# How do substitutions change a minibinder's fit to a UPF0033 domain?

A lone cysteine, flanked by prolines, sits where a loop runs into a helix in the target, a UPF0033 domain-containing protein. The designed partner is a helical minibinder of 64 residues.

Target sequence: MDQSFNFPKQSPETAGKDISDKKGNVLDLKGTPCPINYVKAKLFLENLEAGDNLQIILDEGEPIKNVPESLKNDGHKILSIEKTGEFYKVTVKKG

Starting binder: PKSVNDLTTADLLMAMGRIIDEEARRYGVSRRKEARIWMRAFRYFASGEPAPPMRAIRRALREQ

Backbone model:
Amino acid sequence: MDQSFNFPKQSPETAGKDISDKKGNVLDLKGTPCPINYVKAKLFLENLEAGDNLQIILDEGEPIKNVPESLKNDGHKILSIEKTGEFYKVTVKKG
Amino acid sequence: PKSVNDLTTADLLMAMGRIIDEEARRYGVSRRKEARIWMRAFRYFASGEPAPPMRAIRRALREQ
């Protein structure tokens, strides 16, 4: 005749972080004209989860002037814009 | 799901048409006006020249 005296206590694990700390969604849109560059970025973001990041590579001129603004208007957040040589790297958080 | 890098010109045209149609329904735009805006946006694929950005297309849908 046995009785369950005690519900087992589980120690919390050591502070476990998600070890996939590198999430590199990168979309290279060099050479892609407006508005197709925006359409591709929008469709890529639709396949991501809210809060995910996307790095977009854009030409100077019309692309960098228009794509980030259009994505902001769609509800995404522009986290940074960095010039890299002749191109721009834009980091976007999916809204 | 297909990568955006695998999309054909036809796929991109259909996606752009979907975006314009969704915006037109949101703002109550007539089908005749939507068709005019569609034809203007389509010009980019035919000519390869710079074209109005999406914000200008949205504005045209919104105002008239």

All structures and binding outcomes here are computed, and none has been measured. Each variant is made from and compared with the reference, the best design so far.

## 1. Leu12Phe + Tyr44Gln + Pro53Leu + Arg58Gln

The starting binder cannot be placed reliably on the target, so its contacts are unknown. Do these substitutions, in helix 2, helix 3, the following loop and helix 4 respectively, leave its affinity intact?

No, predicted affinity drops. The placement stays uncertain, and no single substitution can be blamed.

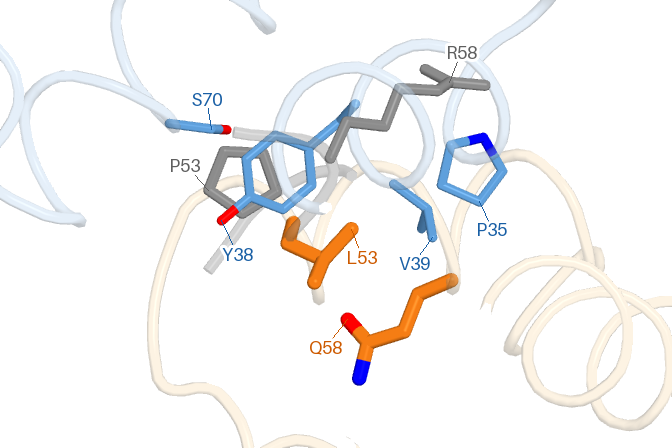
Arg58Gln and Pro53Leu in superimposed binders near target Pro35, Tyr38, Val39 and Ser70, with old side chains gray, new ones orange and target residues blue. Throughout, dashed lines are the polar contacts of just the one model drawn; the text follows the consensus of the predictions, so the two can differ.

## 2. Ala60Val

Suppose Ala60Val were present, putting a branched side chain in helix 4. Would this become a poorer binder?

No, it is predicted to be about as good as before. It still has no dependable pose, and the starting design remains the reference.

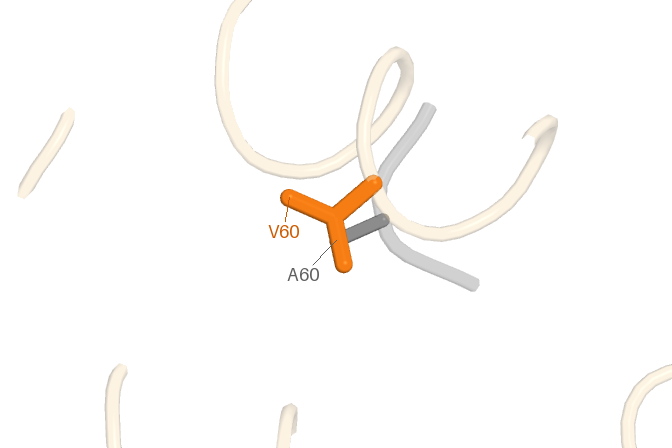
Ala60Val, with no target residue close enough to draw.

## 3. Ile19Ala + Ala51Leu + Pro53Leu + Met54Gln

Does trimming Ile19 in helix 2, adding two loop leucines and making position 54 in helix 4 polar reduce affinity?

Yes, the prediction is for weaker binding. There are no trustworthy contacts to explain why.

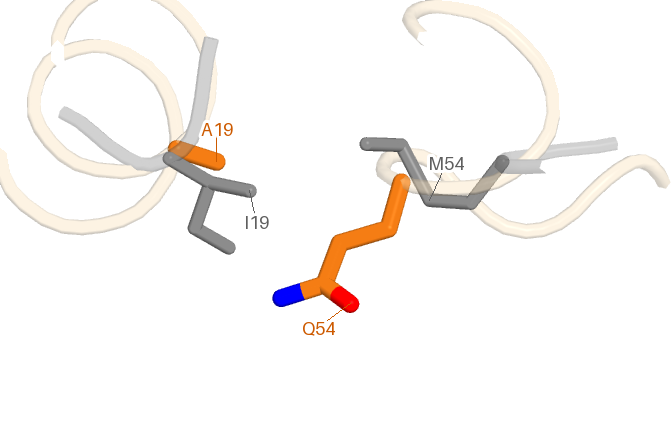
Ile19Ala and Met54Gln in superimposed binders, with no target residue nearby.

## 4. Ala15Val + Met54Val

Do valines in place of Ala15 in helix 2 and Met54 in helix 4 preserve affinity?

No, computed affinity falls. Valine suits helices less well than alanine or methionine, which may contribute, but the pose remains unresolved.

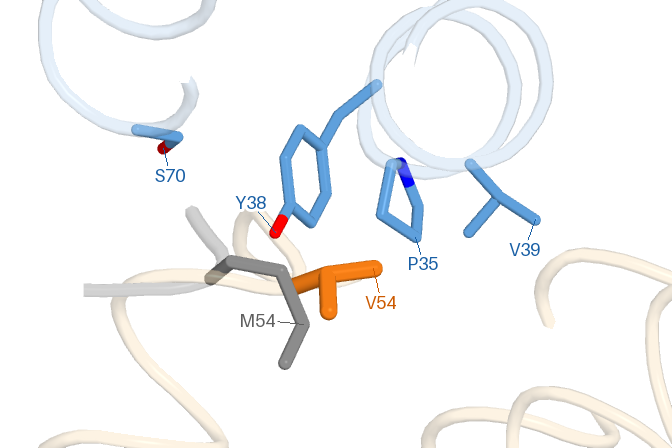
Met54Val near target Pro35, Tyr38, Val39 and Ser70.

## 5. Val4Ile + Tyr27Met

Suppose helix 1 carried Val4Ile and helix 2 carried Tyr27Met. Would binding suffer?

No, modelled binding is about the same. The binder still has no clear place on the target, and neither substitution is kept.

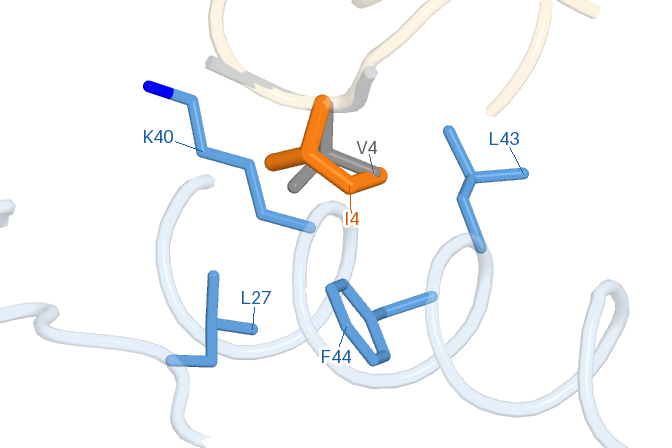
Val4Ile near target Leu27, Lys40, Leu43 and Phe44.

## 6. Asn5Met + Leu12Tyr + Arg18Asn + Arg55His

Does changing Asn5 in helix 1, Leu12 and Arg18 in helix 2 and Arg55 in helix 4 lower affinity?

Yes, it lowers predicted affinity. With both poses in doubt, the cause cannot be traced.

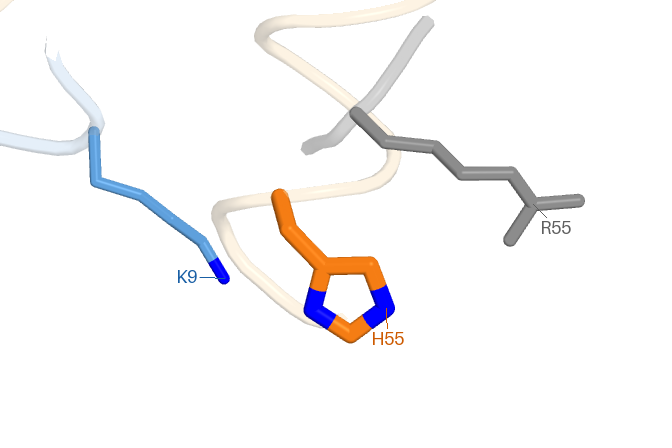
Arg55His in superimposed binders near target Lys9.

## 7. Lys2Tyr + Val4Thr + Arg18Thr + Ala51Glu

These substitutions alter helix 1, helix 2 and the loop before helix 4, making the binder less positive. Does its affinity survive intact?

No, it is expected to drop. The placement is again too uncertain to offer a reason.

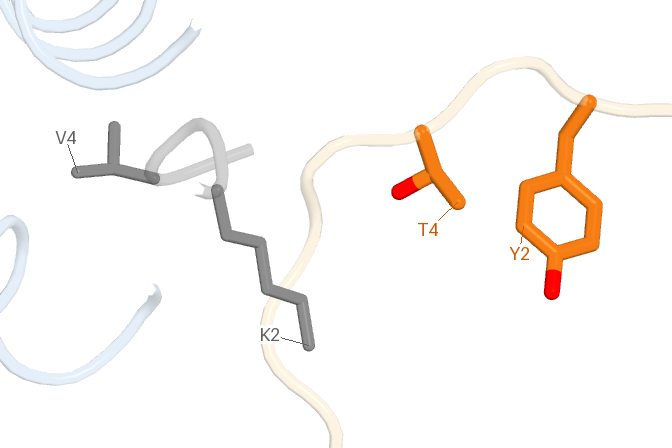
Val4Thr and Lys2Tyr in superimposed binders, with no target residue nearby.

## 8. Arg18Tyr

Suppose Arg18Tyr, in helix 2, were present alone. Would the binder be a poorer one?

Yes, a poorer one by prediction. No reliable pose emerges, but the earlier variants lacking Arg18 also fare worse, suggesting that its charge or reach is useful.

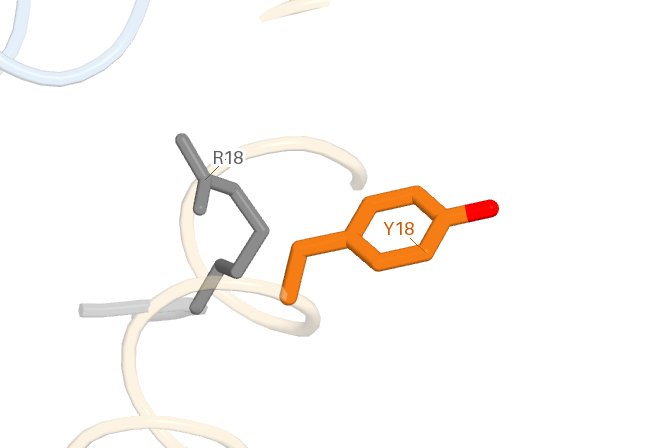
Arg18Tyr in superimposed binders, with no target residue nearby.

## 9. Ala51Gly + Arg55Leu

The reference is still the starting design. Does a glycine in the loop, together with a leucine early in helix 4, reduce its affinity?

No, it raises predicted affinity, and this variant becomes the reference. A credible pose appears: binder Gly51 makes a backbone-to-backbone hydrogen bond with target Cys34, and binder Leu55 rests against target Asn66 and Glu69. Glycine's flexibility may let the loop approach, while leucine offers a nonpolar packing surface, but their effects cannot be separated.

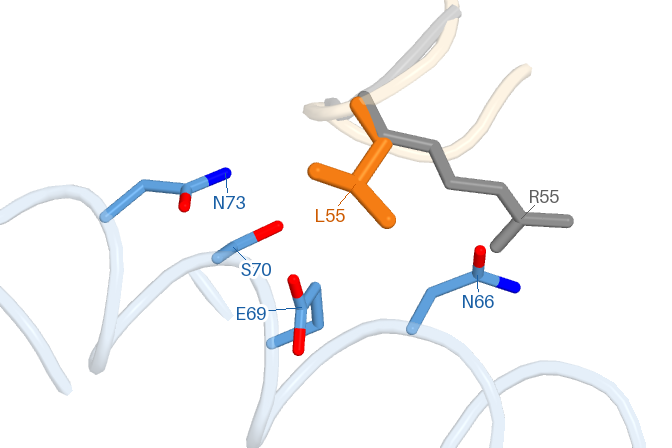
Arg55Leu in superimposed binders near target Asn66, Glu69, Ser70 and Asn73.

## 10. Lys2Gln + Glu23Lys + Pro52Val + Met54Phe

In the reference, Lys2 in helix 1 lies against target Ser11, and Glu23 in helix 2 has no lasting target contact. Loop residue Pro52 grazes target Cys34 and Pro35, while Met54 in helix 4 leans on target Tyr38. Does replacing all four leave affinity unchanged?

No, predicted affinity actually increases, and all four pass into the new reference. The pose shifts. Binder Phe54 covers target Cys34 and Pro35, and its backbone hydrogen-bonds to target Glu62. Binder Gln2 only brushes target Val26, while Lys23 and Val52 hold no steady contact.

Elsewhere, binder Trp38 settles against target Pro35, Tyr38 and Val39. The binder's loop lets go: Pro50 leaves target Pro33, and Gly51 and Pro53 leave target Cys34. Aromatic rings pack well against proline, so enclosing target Pro35 plausibly outweighs these losses, though this variant isolates no substitution.

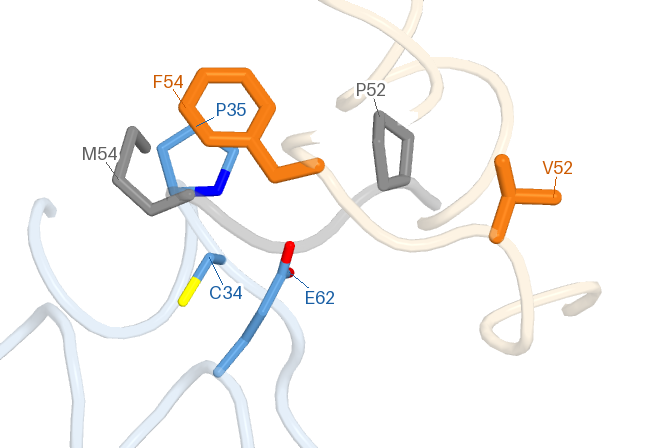
Met54Phe and Pro52Val in superimposed binders near target Cys34, Pro35 and Glu62.

## 11. Ser3Glu + Leu7Tyr + Leu12Met + Met16Trp

Binder Ser3 in helix 1 skims target Asn47, and Leu7 in the next loop sits against target Leu43. In helix 2, Leu12 and Met16 meet target Lys40 and Val39, respectively. Suppose all four were replaced. Would binding be poorer?

Yes, it is predicted to be far poorer, and the pose is no longer well defined. Tyrosine and tryptophan may be too bulky to lie along the target helix, although any of the four could contribute.

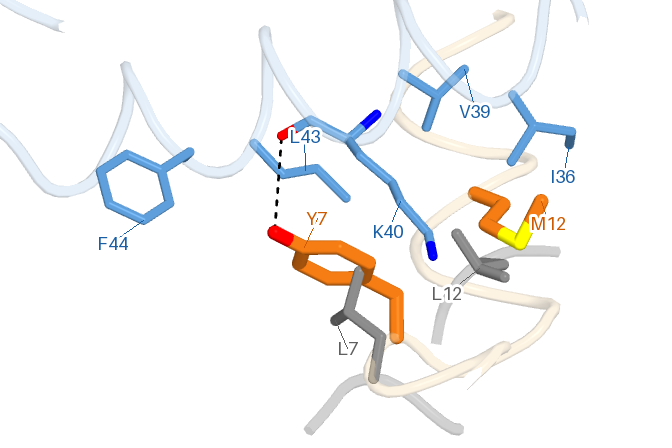
Leu7Tyr and Leu12Met near target Ile36, Val39, Lys40, Leu43 and Phe44.

## 12. Pro53His + Phe54Met

Binder Pro53, in the loop, lightly touches target Glu62, while Phe54 lies over target Cys34 and Pro35. Does a histidine at 53, with a return to methionine at 54, reduce affinity?

Yes, computed affinity falls sharply, and the placement becomes unreliable. Losing the aromatic ring or proline's rigidity could be responsible. Methionine is compatible with the different pose of variant 9, so its effect may depend on its surroundings.

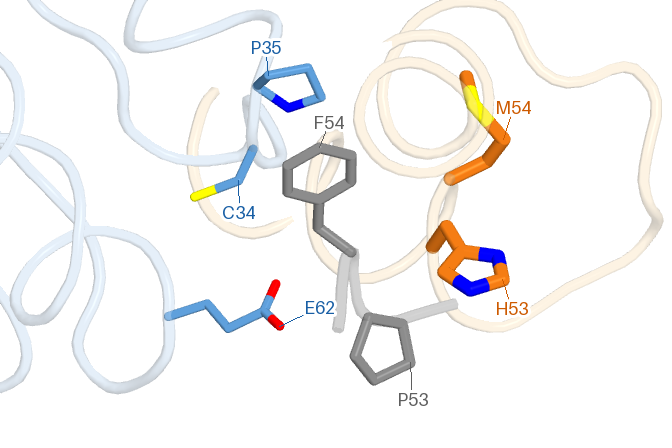
Phe54Met and Pro53His in superimposed binders near target Cys34, Pro35 and Glu62.

## 13. Phe45Tyr + Pro53Leu + Phe54Val + Leu55Val

Binder Phe45 in helix 3 nestles against target Pro33 and Ile36. Just after Pro53, the backbones of Phe54 and Leu55 hydrogen-bond to target Glu62. Does affinity hold when these four change?

No, predicted affinity drops steeply, leaving no convincing pose. Tyrosine brings a hydroxyl to a nonpolar patch, and adjacent valines may distort the start of helix 4, but neither explanation is tested separately here.

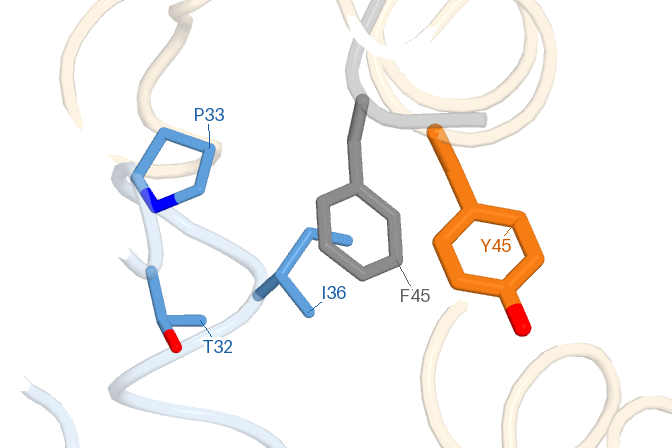
Phe45Tyr in superimposed binders near target Thr32, Pro33 and Ile36.

## 14. Ile19Leu

Binder Ile19 in helix 2 presses against target Val39 and Lys42. Suppose its isomer, leucine, stood there. Would the binder become poorer?

Yes, far poorer in the prediction. Leu19 reaches the same partners, but binder Leu7 parts from target Leu43, and binder Leu12 from target Lys40. Moving the side chain's branch point probably nudges helix 2 enough to loosen packing some distance away.

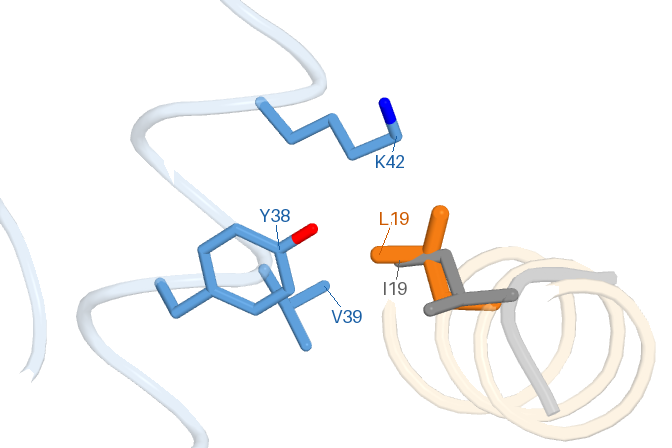
Ile19Leu near target Tyr38, Val39 and Lys42.

## 15. Phe54Val

Binder Phe54 contacts target Cys34 and Pro35 and, through its backbone, Glu62. Does Phe54Val by itself reduce affinity?

Yes, it greatly reduces modelled affinity, and the binder loses its defined placement. Valine is probably too short to replace the ring and less comfortable in a helix. This substitution could suffice to explain variant 13, and variant 4, which also carries Val54, fares worse too.

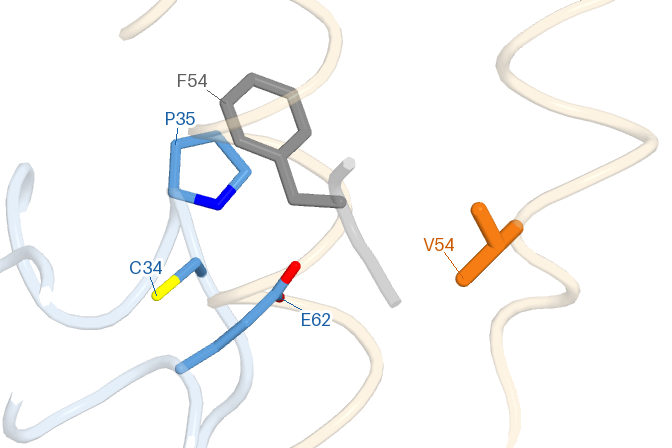
Phe54Val in superimposed binders near target Cys34, Pro35 and Glu62.

## 16. Val4Ile

In the reference, still variant 10, Val4 in helix 1 touches target Lys40 and Phe44. Does Val4Ile leave affinity as it is?

No, predicted affinity increases, and the substitution is kept. Ile4 retains target Phe44 and trades Lys40 for Leu27 and Leu43, so its extra carbon seems to fill a hydrophobic patch better. In variant 5 it brings no clear gain, perhaps because that binder has no settled pose or because Tyr27Met offsets it.

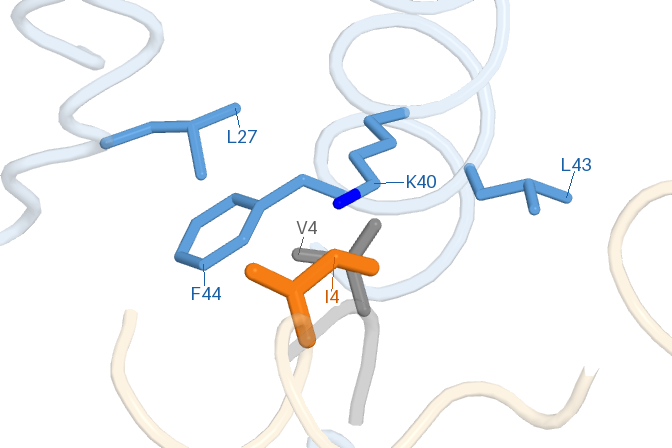
Val4Ile in superimposed binders near target Leu27, Lys40, Leu43 and Phe44.

## What does this target want from a binder?

The best design is variant 16, carrying Lys2Gln + Val4Ile + Glu23Lys + Ala51Gly + Pro52Val + Met54Phe + Arg55Leu. It is predicted to bind far better than the starting binder, with a confidently modelled interface.

Final binder: PQSINDLTTADLLMAMGRIIDEKARRYGVSRRKEARIWMRAFRYFASGEPGVPFLAIRRALREQ

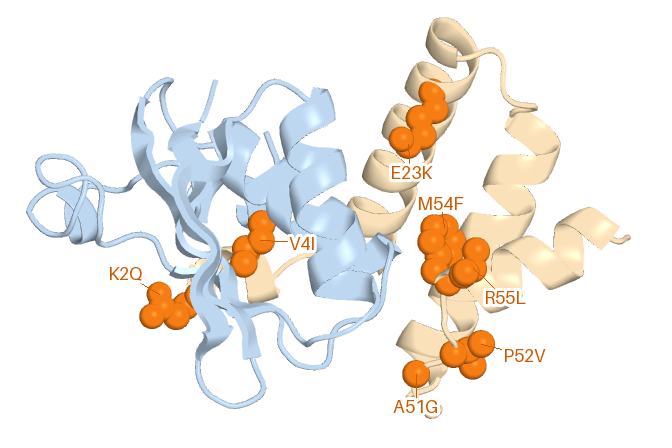
The final complex, with the target pale blue, the binder pale orange and side chains that differ from the start as orange spheres.

Around the target's cysteine, the predictions favor aromatic side chains. Binder Phe54 covers target Cys34 and Pro35, and binder Trp38 spans target Pro35, Tyr38 and Val39, with the binder's small Ala41 also against Pro35. Binder Phe42 and Phe45 meet target Ile36, and Phe45 reaches target Pro33. The binder backbone at 54 and 55 supplies hydrogen bonds to target Glu62.

Along the target helix, they favor closely fitted aliphatic residues. Binder Ile4, Leu7 and Ala15 gather around target Leu43, Leu12 lies on target Lys40, Met16 on target Val39, and Ile19 among target Tyr38, Val39 and Lys42. Binder Arg18 adds a salt bridge to target Glu46.

The predictions argue most clearly against valine at 54 and leucine at 19, and also against replacing Arg18. Large aromatics at 7 and 16 look risky, though they are tried only in combination. On this surface, side-chain shape appears to matter even when size and hydrophobicity stay the same.